Side-chain edits in a minibinder against the copper chaperone PCu(A)C

The starting design was an 83-residue minibinder that laid its β-strands against the strands and loops of the copper chaperone PCu(A)C from Caulobacterales. All structures and effects on binding described here were computed, not measured.

Target sequence: MRGWMALALLAVALSGCATAPTPMTWAFSADRQEGAKLALGVPDTDDVLLVAVCEPQSGEISLTIVGRPNDAAVLELHSGKIWQRYAGAGIGGGDSIVGAMDIQFHLRADDPVLAQVADTGELTLVLGARRQILPNGFASEHDFITACRARP

Starting design: MSKNLEVLEVKEVDGSDNKIFLMRVRDKKTGKVRLYVGRALKSDIDEDKPLPVRYYKAVSKDSEPVTFILSYENGKPVARPAD

Backbone model:
């Protein structure tokens, strides 16, 4: 009987102190009819950090940061020493089953920070007080940003 | 199969000429919830008529689209699997 109390205490301690890393991967797809899409998250789940969409060659990118309760509506993108700030708006789901907030930002494909991301794959998000260095997704990030660039 | 999918949530995001839809879908066989992304031209949207929209899993090893029927209830987007 007393040995089971020690196991219960150990479980409580672990739940209070440990966080498991979330393995996130980049996914890129493009279709002339459906547009270009870039996402970062845990494959085959709803644990998605971001989704970016553009009409190819439009020069405009819609970036959504997904599932962030009470996150600030100001995003900084950083790549190396280049950075830019964006103001966003919460996407209103009046009756959200999951209770998560999704925040939309409007980017231009020719923003200098995105040129640096396309060249290096380096991207850090700053959202509110949180800073998050993303895994380097060079091929996916490069291909997406290139697809979104405006027609010359 | 469309009978195995349950749409939990649909959110719409405005673009310049289109709307982007974020949709959370449960697979009833596995209990897994996935995020799907869809796109429709604003000119194709009539809130009084159903509209087939192709959706892609946001992060997936397979990128085959799934068609859902977009409609509006009380001004809010809803979707159901296509038959």
């Amino acid at each position: 009987m007393r040995g089971w109390m020690a196991l219960a205490l150990l479980a409580v301690a672990l739940s209070g102190c440990a966080t498991a890393p979330t393995p996130m991967t980049w996914a890129f797809s493009a279709d002339r009819q459906e547009g270009a899409k870039l996402a970062l998250g845990v494959p085959d789940t709803d644990d998605v950090l971001l989704v970016a969409v553009c009409e190819p060659q439009s020069g405009e990118i819609s970036l959504t940061i997904v599932g962030r309760p009470n996150d600030a509506a100001v995003l900084e993108l950083h790549s190396g020493k280049i950075w830019q700030r964006y103001a966003g708006a919460g996407i209103g789901g009046g009756d959200s089953i999951v209770g998560a907030m999704d925040i939309q930002f409007h980017l231009r494909a020719d923003d200098p920070v995105l040129a640096q991301v396309a060249d290096t794959g380096e991207l850090t998000l700053v959202l509110g007080a949180r800073r998050q260095i993303l895994p380097n997704g060079f091929a996916s990030e490069h291909d997406f940003i290139t697809a979104c660039r405006a027609r010359p | 199969m469309s009978k195995n999918l349950e749409v939990l949530e649909v959110k719409e995001v405005d673009g310049s000429d289109n709307k982007i839809f974020l949709m959370r879908v449960r697979d009833k066989k596995t209990g897994k919830v996935r995020l799907y992304v869809g796109r429709a031209l604003k000119s194709d949207i009539d809130e009084d008529k159903p509209l087939p929209v192709r959706y892609y899993k946001a992060v997936s090893k397979d990128s085959e689209p799934v068609t859902f029927i977009l409609s509006y209830e009380n001004g809010k987007p809803v979707a159901r699997p296509a038959d």

Binder residues I20, L22, L35 and V37 met a largely nonpolar patch formed by target V48, V51, V53, T64 and V66. Binder V33 and V59 made backbone hydrogen bonds with the target loop carrying D44 and D46, while the binder's first strand ran past target I91, G93 and Q104. Lysines and arginines of the binder formed salt bridges with target E34, D44, E55 and D102. Each variant carried one edit and was compared with the parent sequence, meaning the best design up to that point.

1. Y56S was predicted to bind more tightly. In the binder's fourth strand, the tyrosine had rested against target E34, whereas serine formed a hydrogen bond with it. Binder R39 also gained a hydrogen bond to the backbone of target R32. A small hydroxyl side chain probably suited this acidic neighbour better than a bulky ring. The edit was carried forward.

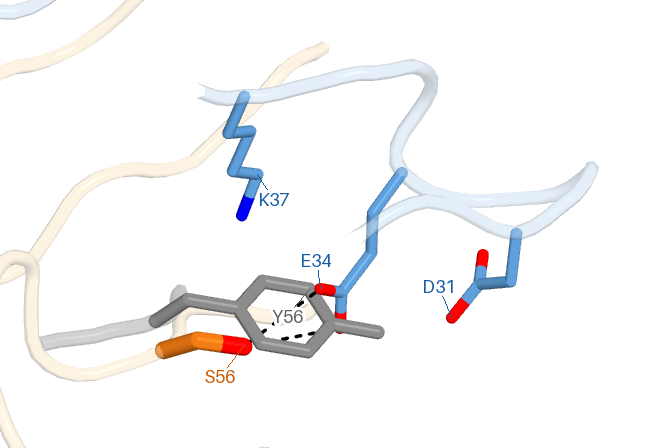
Y56S beside target D31, E34 and K37, with the old side chain gray, the new one orange and target residues blue. The close-ups each come from a single predicted structure, whose polar contacts are dashed; a bond that most other predictions lack is treated as absent in the text.

2. L35V reduced predicted binding. Leucine, in the third strand, had contacted target V48 and shared a backbone hydrogen bond with target T45. Valine touched target D46 and V48 but lost that bond, suggesting that the shorter, β-branched residue seated the strand less well against the loop. Leucine was retained.

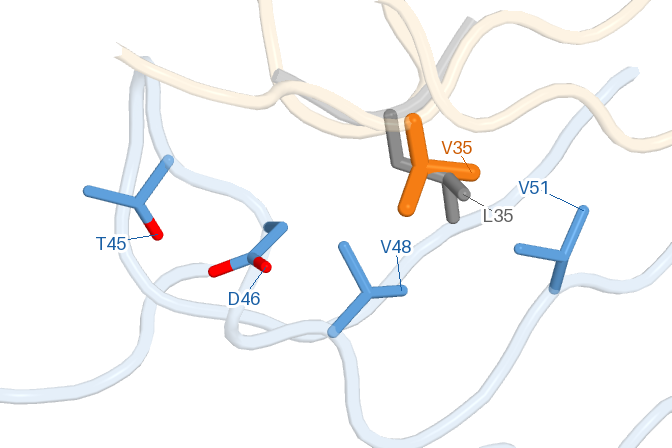
L35V with target T45, D46, V48 and V51.

3. V37L, further along the same strand, was predicted to be deleterious. Leucine still lay against target K37 and V51, but the backbone hydrogen bond to K37 disappeared, as did the salt bridge from binder R54 to target E34. New contacts elsewhere did not compensate. The longer side chain may have displaced the backbone, and valine was kept.

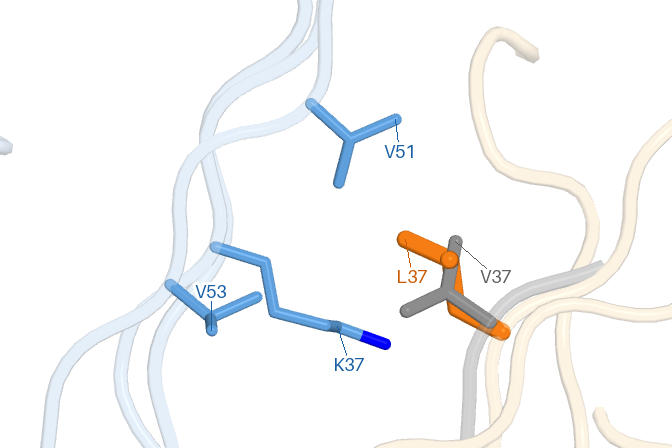
V37L with target K37, V51 and V53.

4. K32R left predicted binding unchanged and was not adopted. Either side chain at this third-strand position only grazed target D44, so exchanging one positive group for another altered little. The bridge between binder R54 and target E34 was lost here too, which suggested that its loss alone did not explain the previous result.

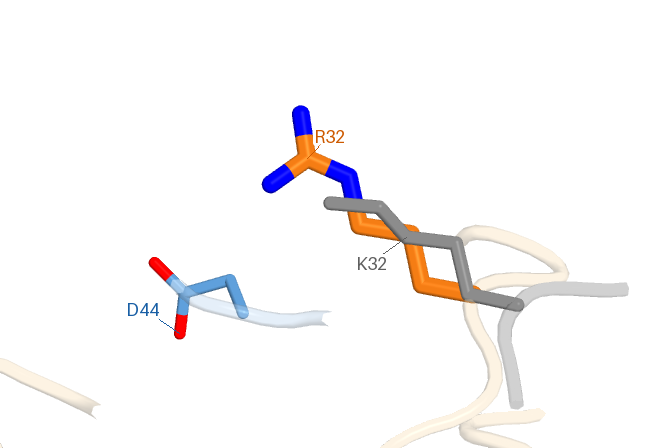
K32R near target D44.

5. R34K was predicted to be tolerated. Lysine preserved the third strand's contact with target D44 and T45 but not arginine's salt bridge to D44. Gains elsewhere, including a bridge from binder R24 to target D102, may have offset the loss. The parent sequence stayed as it was.

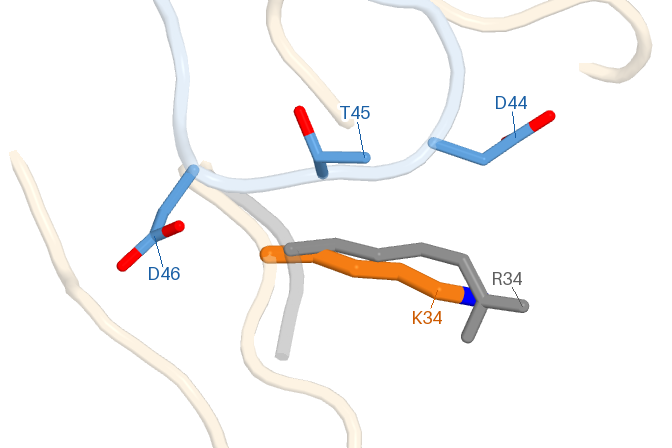
R34K alongside target D44, T45 and D46.

6. With E12Y, predicted binding improved. Glutamate in the first strand had made no lasting contact with the target. Tyrosine lay over target G93 and G94 and formed a backbone hydrogen bond with G93. Glycines leave the main chain accessible to a flat ring, a plausible source of the gain, although contacts also shifted elsewhere. The edit joined Y56S in the parent sequence.

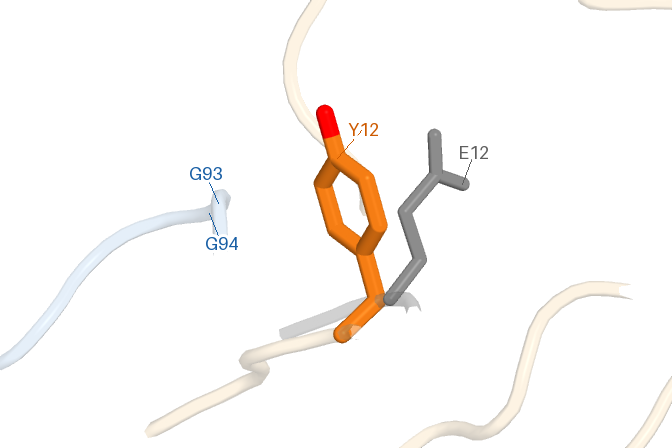
E12Y with target G93 and G94.

7. R24A was predicted to bind far more weakly. In the parent sequence, this second-strand arginine leaned against target D46 and formed a salt bridge with it, while alanine made no steady contact. The size of the loss implied that a long, positive side chain mattered beside the acidic loop. Arginine was retained.

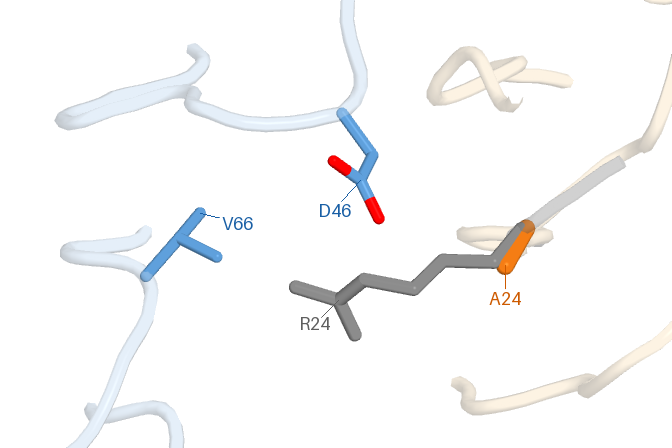
R24A with target D46 and V66.

8. Y55A was predicted to be advantageous. Neither residue at this fourth-strand position did more than brush target E34, so direct contacts did not explain the gain. Elsewhere, hydrogen bonds appeared from binder S16, V37 and R39 to target E60, K37 and R32, respectively, while those from binder S56 and K57 to target K37 were lost. Removing the ring may have let the binder settle differently. The edit was carried forward.

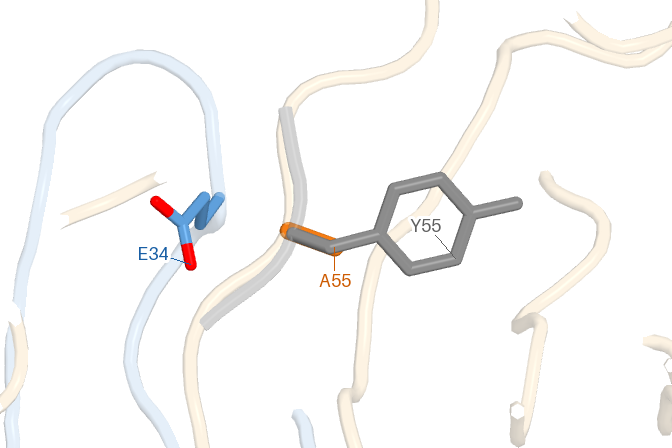
Y55A near target E34.

9. V59F greatly reduced predicted binding. Valine, in a binder loop, had nestled against target A39, L40, G41 and P43, with a backbone hydrogen bond to target D44. Phenylalanine reached target A27 and V48 but gave up P43 and that bond, and binder R34 lost its bridge to D44. The ring was probably too large to let the loops pair, so valine stayed.

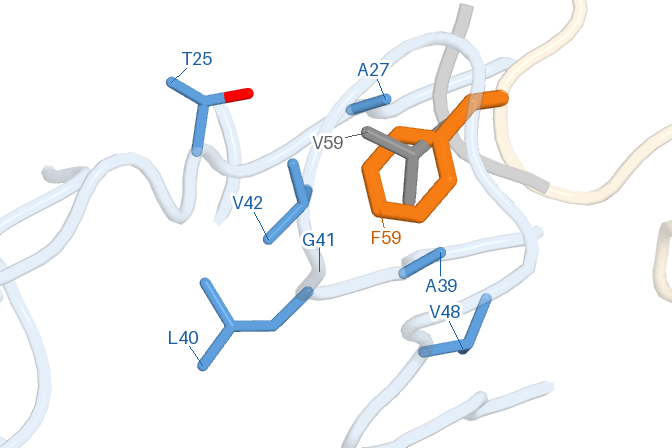
V59F among target A27, A39, L40, G41 and V48.

10. D14N was predicted to be neutral. This first-strand residue bonded to target Q104 through its own backbone, and asparagine did the same. The two side chains have nearly the same shape, so the negative charge appeared dispensable. The parent sequence kept aspartate.

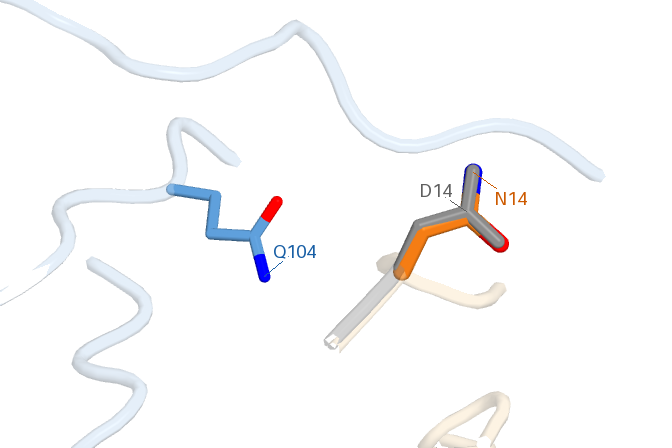
D14N beside target Q104.

11. Predicted binding was unchanged by E9T. Glutamate in the first strand had stretched along target D95, S96 and I97 and hydrogen-bonded to the I97 backbone. The shorter threonine reached only D95, while binder V10 gained a backbone hydrogen bond to that residue, perhaps balancing the exchange. The edit was not kept.

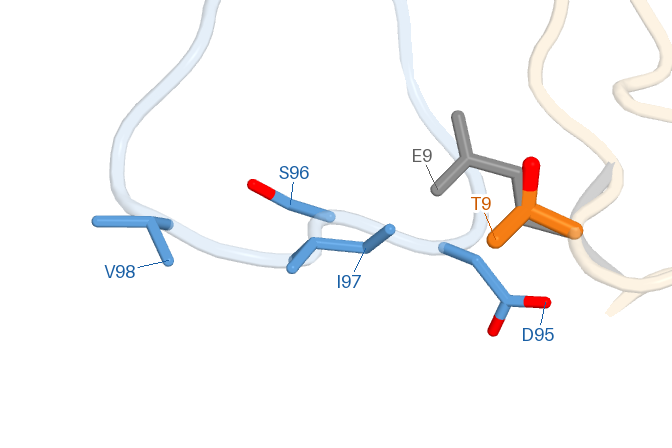
E9T with target D95, S96, I97 and V98.

12. Y12E, which restored the starting residue, was predicted to be tolerated. The contacts with target G93 and G94 vanished, and glutamate only skimmed target I91. Given the earlier gain from tyrosine, its value may have depended on the rest of the sequence, which now included Y55A. New contacts from binder L22 to target T64 and binder R24 to target D46 may also have compensated. Tyrosine remained in the parent sequence.

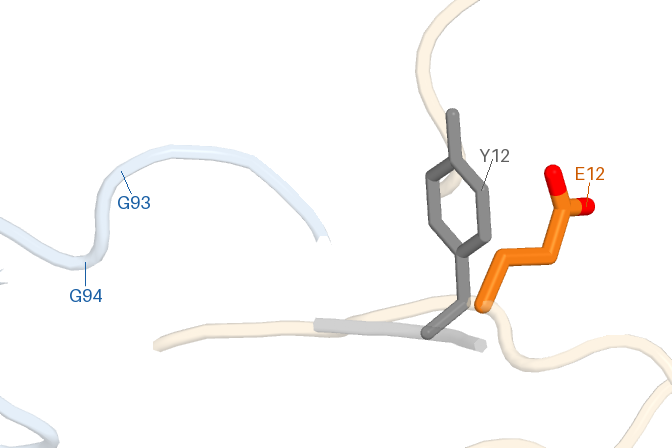
Y12E with target G93 and G94.

13. R39I was predicted to be damaging. From the third strand, arginine had hydrogen-bonded to the backbone of target R32, Q33 and E34 and formed a salt bridge with target E55. Isoleucine replaced this network with a nonpolar contact to target V53, apparently a poor substitute for a charged group that donates hydrogen bonds. Arginine was kept.

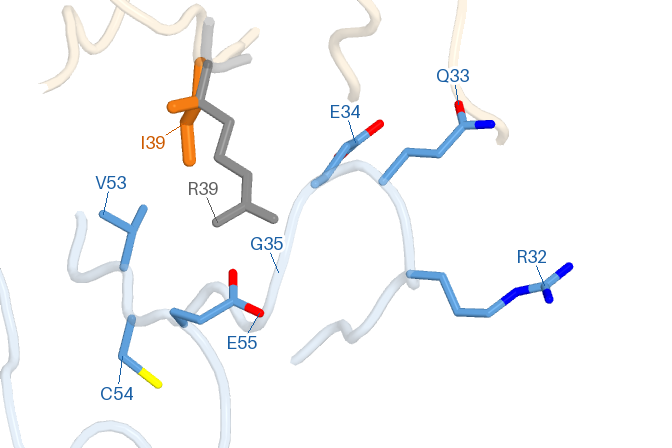
R39I with target R32, Q33, E34, V53 and E55.

14. D14F was predicted to bind much more weakly and was set aside. The backbone hydrogen bond to target Q104 survived, but binder Y12 lost contact with target G94, and binder R39 and S56 lost hydrogen bonds to target R32 and E34, respectively. These scattered changes suggested that replacing the short polar side chain had disturbed the binder's shape or seating.

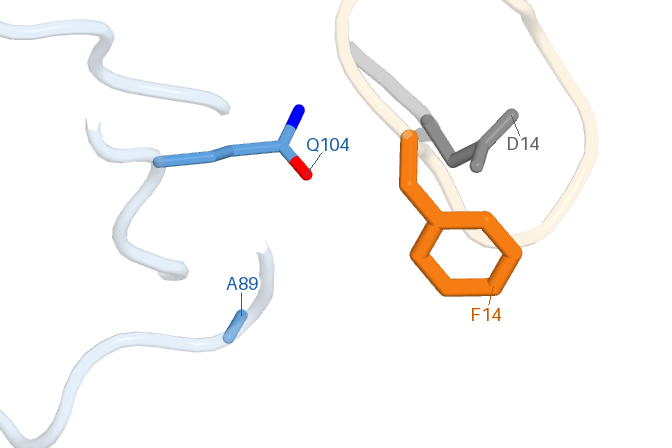
D14F with target A89 and Q104.

15. A58I was predicted to be neutral. Alanine in this binder loop had scarcely reached target A27, A39 and V48. Isoleucine made firmer contact with target K37 and A39, but neighbouring binder V59 lost its hold on target L40 and P43. The added bulk seemed to trade one contact for another, and alanine stayed.

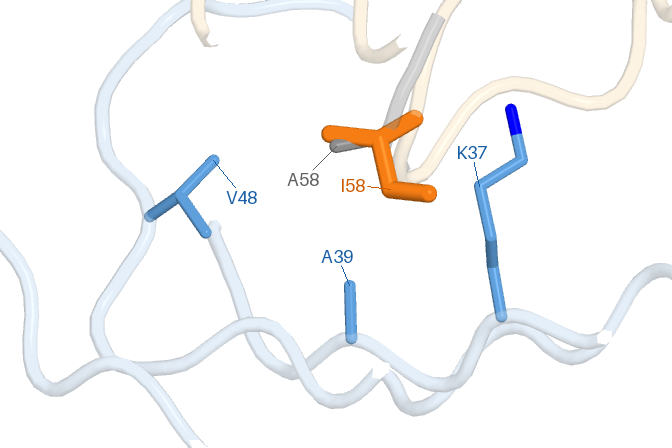
A58I with target K37, A39 and V48.

16. L22N made no appreciable difference to predicted binding. The second-strand leucine had touched target V51, whereas asparagine hydrogen-bonded to target D102. Lying between nonpolar and acidic parts of the target, this position apparently accepted either chemistry. Leucine was retained.

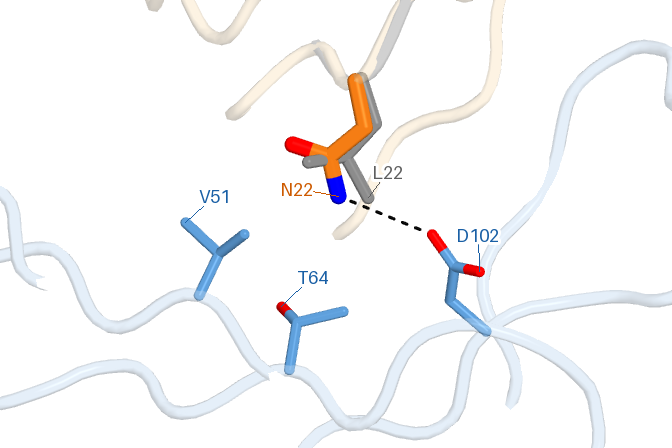
L22N with target V51, T64 and D102.

17. For I20E, predicted binding was reduced. Both side chains reached from the second strand to target V53, but glutamate placed a charge against a nonpolar surface, probably at a cost in lost hydration. Binder Y12 also came away from target G93 and G94. The edit was not adopted.

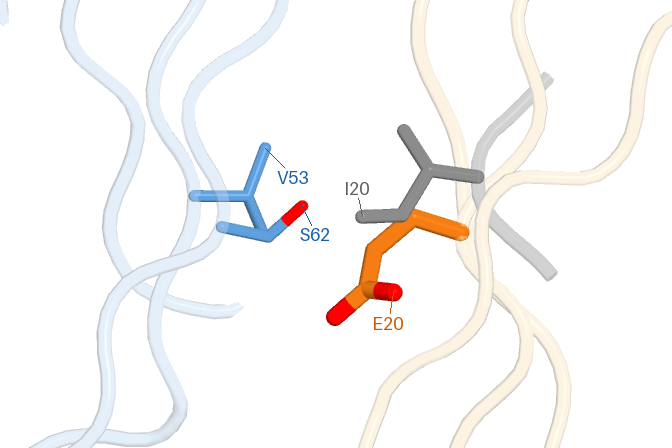
I20E with target V53 and S62.

18. D14A was predicted to be strongly deleterious and was not kept. The backbone bond to target Q104 again persisted. Binder Y12 lost its contacts with target G93 and G94, but Y12E had shed these without penalty, so contacts did not readily explain the result. Since asparagine was tolerated and both alanine and phenylalanine were not, a short polar side chain may have been needed to shape the binder's nearby loop.

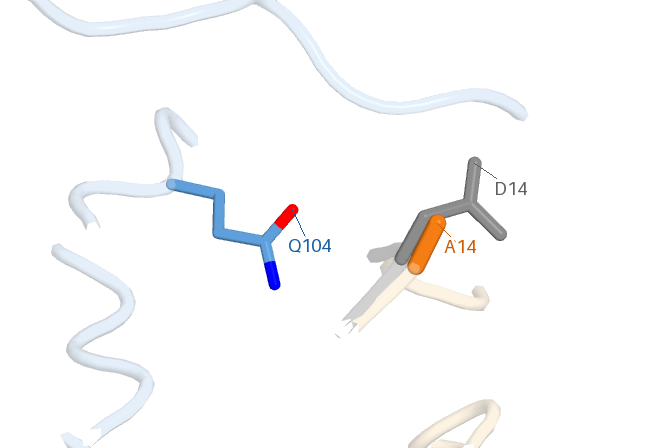
D14A beside target Q104.

The best design overall was variant 8, which combined Y56S, E12Y and Y55A. It was predicted to bind far more tightly than the starting design, and its interface was modelled with confidence.

Final design: MSKNLEVLEVKYVDGSDNKIFLMRVRDKKTGKVRLYVGRALKSDIDEDKPLPVRASKAVSKDSEPVTFILSYENGKPVARPAD

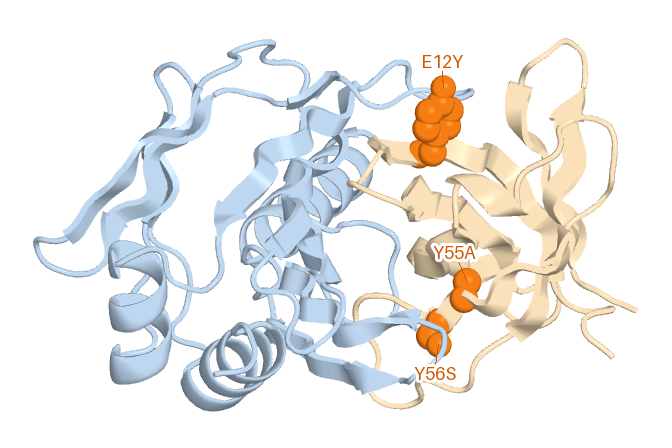
The whole final complex, with the target pale blue, the binder pale orange and the side chains changed by E12Y, Y55A and Y56S as orange spheres.

The predictions favored a binder with closely fitted nonpolar side chains and well-placed arginines. Binder I20, L35 and V37 covered target V53, V48 and V51, and the compact binder V59 allowed backbone pairing with target D44. Binder R24 supplied a positive charge beside target D46, and binder R39 linked target E55 with the backbone of target R32 to E34. Small residues were favored over tyrosine at binder positions 55 and 56, near target E34, and position 14 called for aspartate or asparagine. Tyrosine at binder position 12 helped in one setting but was dispensable in another, while positions 9, 22, 32, 34 and 58 accepted the substitutions tried.

The predictions argued against removing the arginine at binder position 24 or 39, placing an acid at 20, shortening 35, enlarging 37 or 59, or making 14 nonpolar. At 35, 37 and 59, hydrophobicity alone was not enough: the favored side chain was the one that met the target while leaving the backbone hydrogen bond intact.